# Fitting a minibinder to a SnoaL-like domain

How can a small helical protein cover a surface that mixes aromatic rings, aliphatic patches and charges? It must bury the oily groups without stranding the polar ones. The target here is a SnoaL-like domain-containing protein from Actinomycetota, and the binder has 64 residues.

Target sequence: MGRDAVTGWVERYEQAWRAQDVDGLDRLFAEDARYLRSPYDPEPLEGLDAIRGFWADPTPFTMTAAVIAADGPDAVVRVEVRYGGDKPQEYRDLWVLRFGPDGRAELFEEWAYWPEKTYTVAE

Starting binder: MSERERIFRARARLVLAPYDRSVARGQTPDPERGRELRRFLAAMEARIRAGDEEAGWPRRALRQ

Modelled complex:
């Protein structure tokens, strides 16, 4: 996957997230995709059905993304998310991806943290 | 060193590898991308070392 293709995938992810298009996740994830919710997730989500059961979050948000690396099937994307609500939250996310031959993700990992925690060393 | 910290360090090396290969092949001309990635990883490691059990997890995984 080239950088433009990764950018396109990220845009489609955002569109699906904003629309809460759980049914359409088969255009983003392979049938047997693995989804790690953290770098140390002891119970990865296995397969599209498991991902669909976890994935929905209707909380209003904005996001920005930058492709850090795109190397063959592998990609790393930096993402900043801001949630609205009673107490607005910003969080920083790293998406770690491996793509299959049809451009759907076979592996998706999220690595997130919130900079407003008191011991954050975000520089 | 905690088990989570050990796992995170191992995973971080795997995340850096695609970036390093991309640089070696001349496909990542912006050095700010590497600085960005390393800052992110350092910040997350610091939170894990400080005992932040929420570090590494997205909001929806923490709010069941």
């Amino acid at each position: 996957m080239g950088r433009d293709a990764v950018t396109g995938w990220v845009e489609r992810y955002e569109q699906a997230w904003r629309a809460q298009d759980v049914d359409g996740l088969d255009r983003l994830f392979a049938e047997d995709a693995r989804y790690l919710r953290s770098p140390y997730d002891p119970e990865p989500l296995e397969g599209l059905d498991a991902i669909r059961g976890f994935w929905a979050d209707p909380t209003p948000f904005t996001m920005t993304a930058a492709v850090i690396a795109a190397d063959g099937p592998d990609a790393v994307v930096r993402v900043e998310v801001r949630y609205g609500g009673d107490k607005p939250q910003e969080y920083r996310d790293l998406w770690v991806l491996r793509f299959g031959p049809d451009g759907r993700a076979e592996l998706f990992e999220e690595w997130a943290y919130w900079p407003e925690k008191t011991y954050t060393v975000a520089e | 060193m905690s088990e989570r910290e050990r796992i995170f360090r191992a995973r971080a090396r795997l995340v850096l590898a695609p970036y390093d290969r991309s640089v070696a092949r001349g496909q990542t001309p912006d050095p700010e991308r590497g600085r960005e990635l390393r800052r992110f990883l350092a910040a997350m490691e610091a939170r894990i070392r400080a005992g932040d059990e929420e570090a590494g997890w997205p909001r929806r995984a923490l709010r069941q």

Structures and outcomes all come from prediction, with nothing measured. Each mutant is built on the current lead, the best binder so far, and compared with it. Mutations are always in the binder.

## 1. R39K, L41M, G56A

Problem: R39 has no steady partner, L41 rests on target W111, and G56 hydrogen-bonds to target A112, backbone to backbone. Are conservative swaps tolerated?

Solution: The calculation strongly disfavors the mutant and finds no reliable pose. Alanine may crowd the backbone pairing, though any of the three could be responsible.

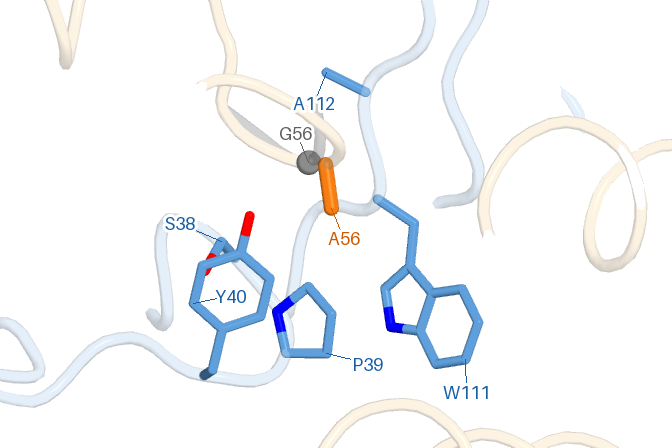
G56A near target P39, Y40 and A112, with the old side chain gray, the new orange and target residues blue. Only one of the repeated predictions is pictured each time, with dashes for its possible hydrogen bonds; the text goes by what most predictions agree on, which may be fewer bonds.

## 2. R47Y, D52W, R60L

Problem: R47 hydrogen-bonds to the backbone of target W114 and P115, while D52 and R60 pair with target K117 and E110. Can uncharged side chains substitute?

Solution: This mutant comes out far behind in the prediction, with its placement uncertain. Losing several polar anchors together is a plausible cause.

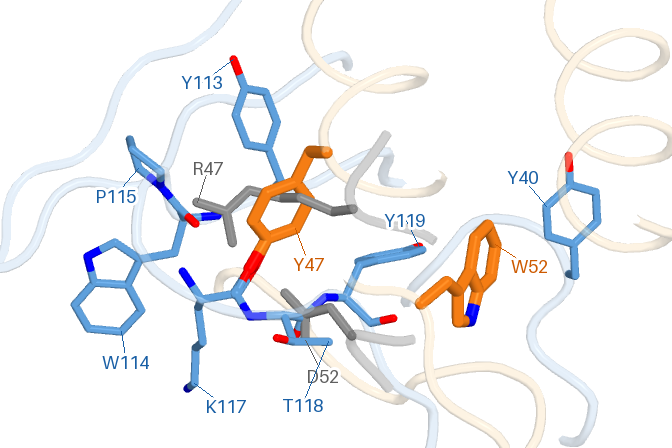
R47Y and D52W near target Y113, K117 and Y119.

## 3. L37I, F40Y, R47S

Problem: L37 touches target I68 and L94, F40 lies against target L94, W111 and Y113, and R47 reaches target Y119. How does remodelling this face of helix 2 fare?

Solution: It is disfavored by the calculation. Isoleucine keeps its partners and tyrosine adds hydrogen bonds to target backbone, but serine retains only target Y113. The new bonds may not repay burying a hydroxyl.

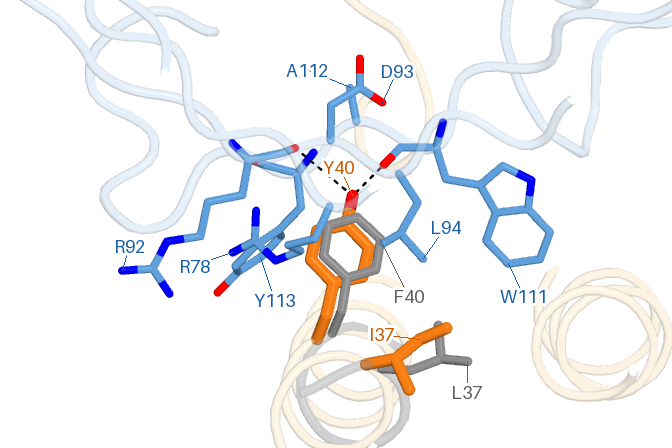
F40Y and L37I near target R92, L94 and Y113.

## 4. R11Q, G56S, R59Q

Problem: R11 and R59 form salt bridges with target E109 and D57, and G56 pairs with target A112. Will neutral polar residues serve?

Solution: The prediction puts the mutant far behind and cannot place it confidently. Lost charge pairing or added bulk at 56 could contribute.

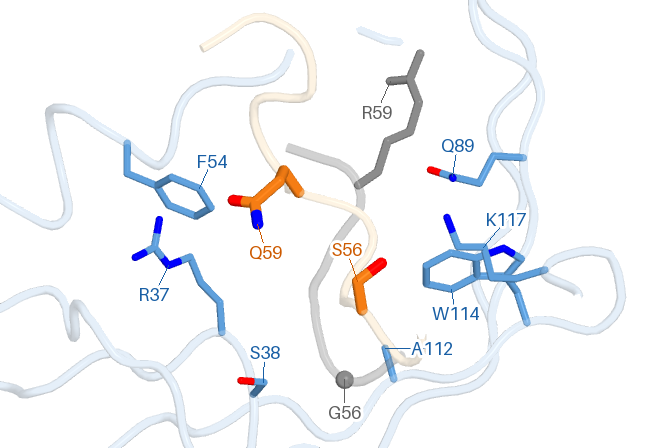
R59Q and G56S near target Q89, A112 and W114.

## 5. A55S, L62V

Problem: A55 bonds through its backbone to target Y40, and L62 leans on target W114. Do these side chains matter?

Solution: The mutant comes out about level, so the current lead stays. Serine keeps the bond, which needs no particular side chain, and valine meets target V121 instead.

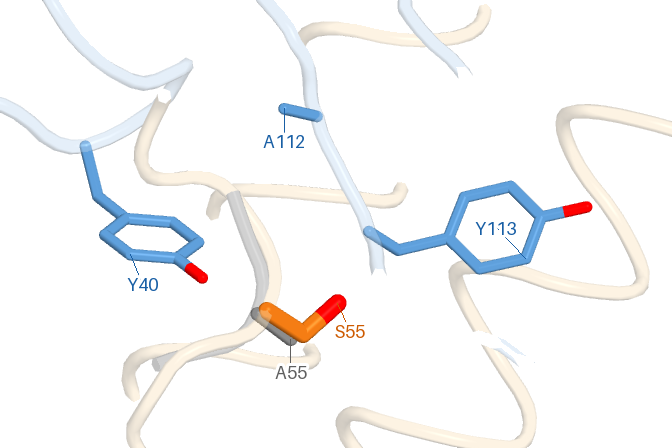
A55S near target Y40 and A112.

## 6. L37Q, M44Q

Problem: L37 covers target I68 and L94, while M44 touches target W111, A112 and Y113. Can glutamine fill both places?

Solution: The calculation heavily disfavors the pair, leaving no dependable pose. Amides probably give up water here without finding replacement partners.

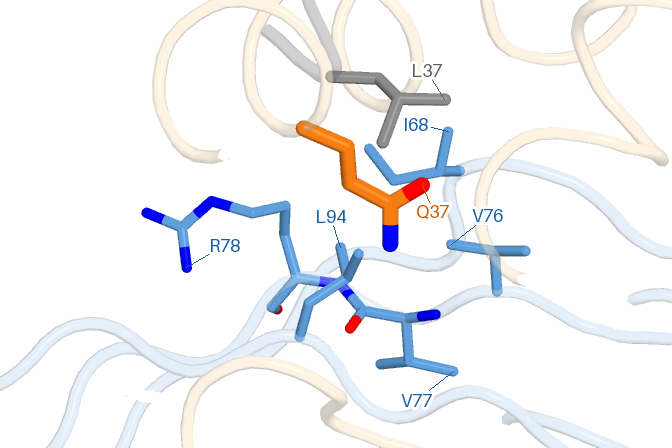
L37Q, overlaid on the earlier design's pose, near target I68, V76 and L94.

## 7. F8K, R47Q, D52Y

Problem: F8 sits against target P39 and W111, while R47 and D52 engage the target's K117 and Y119. What happens when the charges are redistributed?

Solution: The mutant falls far behind in the prediction, without a settled pose. Lysine may suit the nonpolar patch poorly, and tyrosine cannot replace a salt bridge.

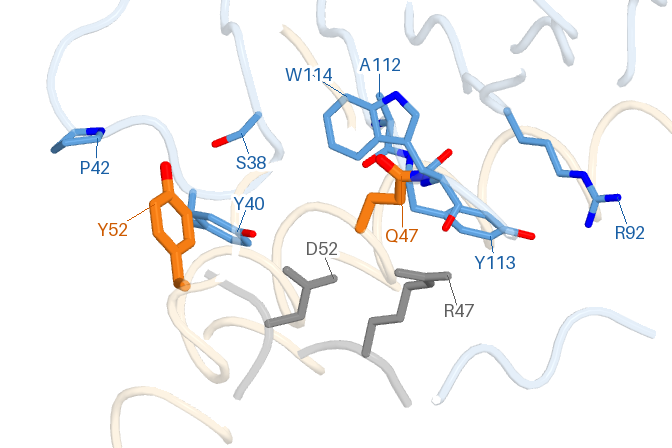
R47Q and D52Y, overlaid on the earlier design's pose, near target Y113 and W114.

## 8. Q27E, R59P

Problem: Q27 grazes target R3 and A70, while R59 contacts target D57, T59 and Y83. What do glutamate and proline bring?

Solution: The calculation favors this mutant, which becomes the current lead. E27 finds no steady partner, but P59 nestles against target Y83, Y91 and W114. Proline plausibly suits these rings while steadying the start of helix 3.

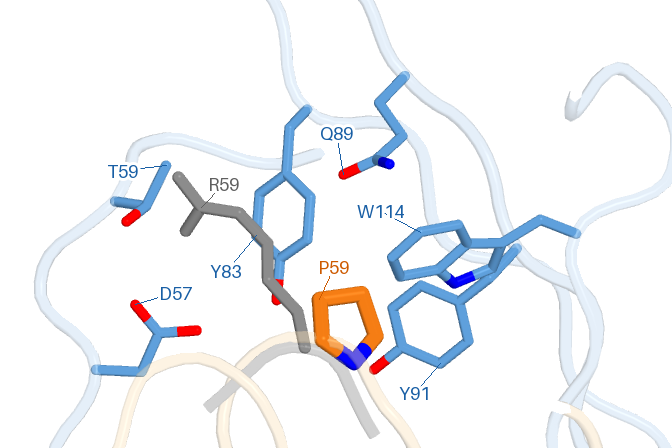
R59P near target Y83, Y91 and W114.

## 9. P18V, W57I, P58S

Problem: P18 touches target D74, W57 spreads along the target loop from R37 to P42, and P58 meets target Y91, E110 and A112. Can all three be exchanged?

Solution: The mutant comes out ahead in the prediction, and all three mutations carry forward. V18 adds target V76, I57 makes only glancing contact, and S58 hydrogen-bonds to target E110 and the R37 backbone. Those bonds, or removing proline from helix 1, may explain the gain.

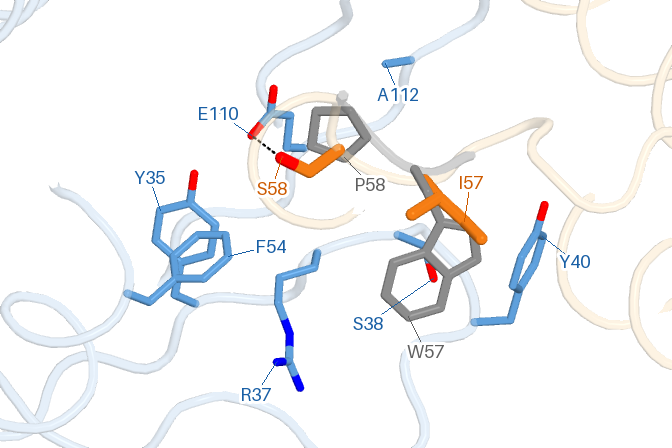
P58S and W57I near target R37, S38 and E110.

## 10. E27Q, G56S

Problem: E27 now hydrogen-bonds to the backbone of target R3, and G56 still pairs with target A112. Do these loops accept glutamine and serine?

Solution: The calculation disfavors the combination. Both bonds persist, and S56 also touches target P39 and Y40. The contacts offer no clear explanation, though the loop may prefer glycine's flexibility.

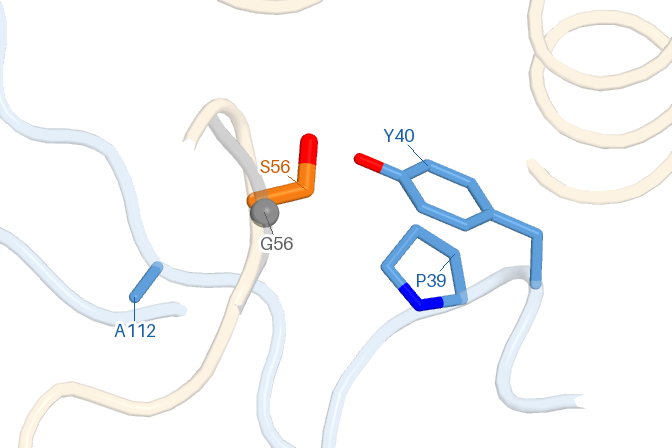
G56S near target P39, Y40 and A112.

## 11. R47L, P59I

Problem: R47 bonds to the backbone of target W114 and P115, and P59 rests on target Y83 and Y91. How do branched hydrocarbons compare?

Solution: The prediction is essentially a tie, and neither mutation is kept. L47 retains only target Y113, while I59 holds both rings and adds target W114. Either the arginine's bonds are dispensable or the changes offset each other.

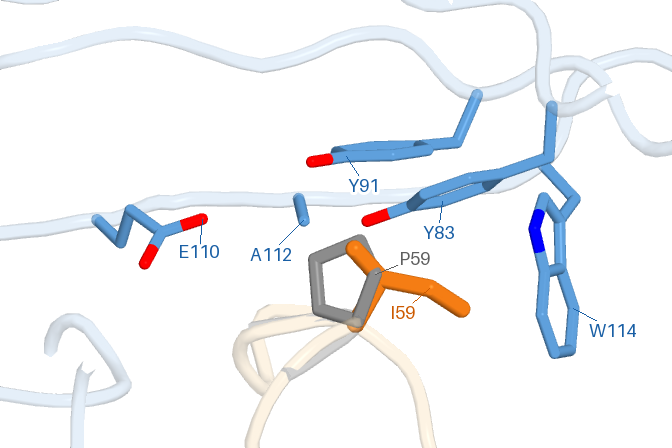
P59I near target Y83, Y91 and W114.

## 12. R11K, R25S

Problem: In helix 1, R11 pairs with target E109 beside W111, and R25 pairs with target D71. Can smaller residues replace them?

Solution: Favored by the calculation, this mutant becomes the current lead. K11 keeps the salt bridge and also hydrogen-bonds to the backbone of target P39, while S25 merely brushes target A70. Lysine may fit better, and binder R21 still pairs with target D71.

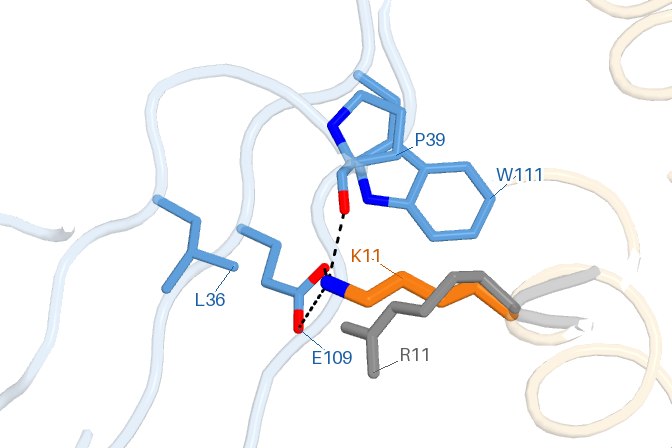
R11K near target P39, E109 and W111.

## 13. L41I, E54A

Problem: L41 touches target W111, and E54 forms a salt bridge with target K117. Is either contact needed?

Solution: The calculation shows no clear preference, leaving the current lead in place. I41 has no steady partner, and A54 only skims target A112 and Y119. Binder D52 may suffice to pair with the lysine.

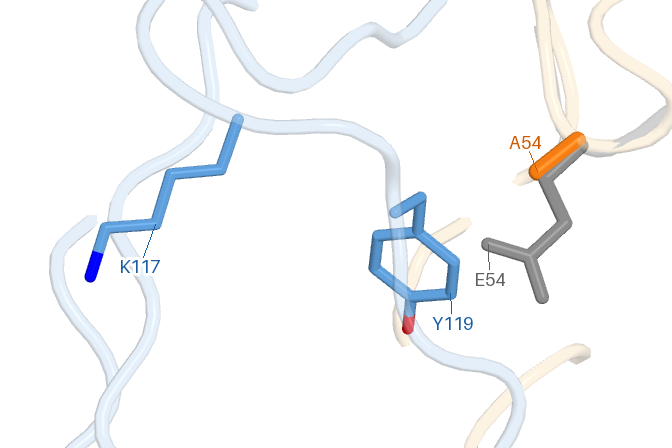
E54A near target K117 and Y119.

## 14. R21Y, R33V

Problem: R21 pairs with target D71, while R33 lies on target A66 and I68, close to the like-charged target R78. What does removing both charges do?

Solution: The mutant comes out far behind in the prediction. Y21 touches target D71 without a salt bridge, and V33 keeps only target I68. With R25 already gone, leaving that aspartate unpaired may outweigh any relief from repulsion.

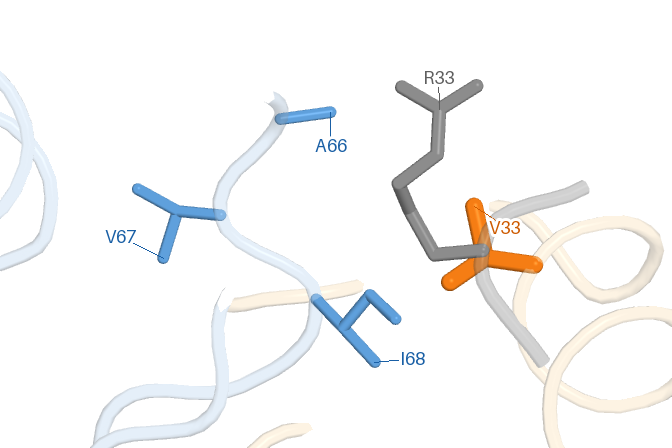
R33V near target A66, V67 and I68.

## 15. I7F, L41P

Problem: I7 rests on target Y40, and L41 on target W111. How do ring-shaped replacements fare?

Solution: They are strongly disfavored by the calculation. F7 adds target P39, while P41 has no lasting contact. Since isoleucine also loses that contact with little effect, distortion of helix 2 by proline is a likelier cause, although F7 is not tested alone.

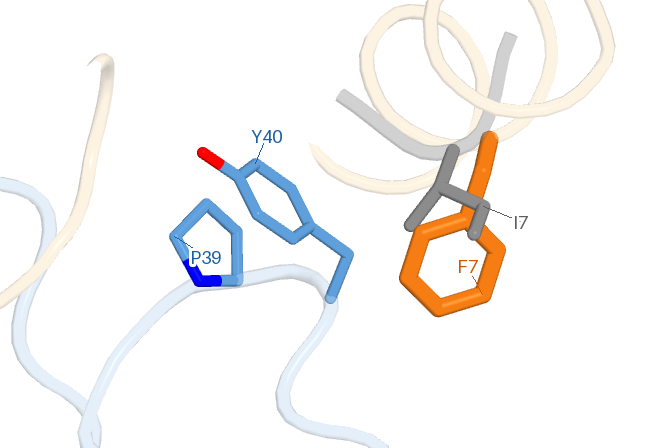
I7F near target P39 and Y40.

## 16. P29W, P59L

Problem: P29 touches target R3, and P59 meets target Y83 and Y91. What do larger side chains offer?

Solution: The prediction places the mutant behind. W29 finds no steady partner, while L59 reaches the same rings as the earlier isoleucine. That similarity points tentatively to position 29 as the cost.

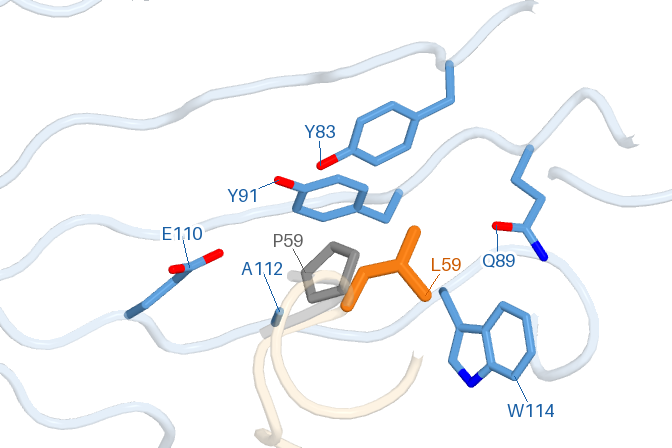
P59L near target Y83, Y91 and W114.

## What this target wants

The best design is mutant 12, carrying R11K, P18V, R25S, Q27E, W57I, P58S and R59P. It comes out far ahead of the start in the prediction, with a confidently modelled interface.

Final binder: MSERERIFRAKARLVLAVYDRSVASGETPDPERGRELRRFLAAMEARIRAGDEEAGISPRALRQ

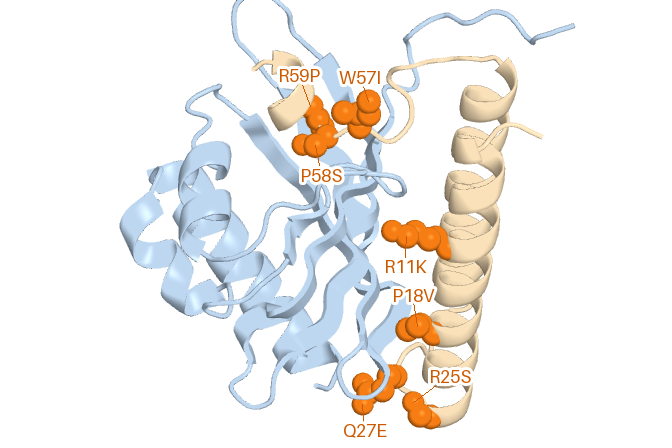
The final complex, with the target pale blue, the binder pale orange and changed side chains as orange spheres.

The predictions favor a nonpolar core, with binder F8, V15, L37, F40 and M44 covering target I68, V76, L94, V96, W111 and Y113. Around it they favor matched charges: binder K11 with target E109, R21 with target D71, and D52 with target K117. Near the start of helix 3, they favor glycine at 56 against target A112, serine at 58 bonding to target R37 and E110, and a nonpolar residue such as proline at 59 against target Y83 and Y91.

They disfavor mutants that put polar groups in the core, insert proline into the middle of helix 2, enlarge G56 or leave target D71 unpaired. Because mutations always arrive in groups, each of these single-position preferences remains an inference.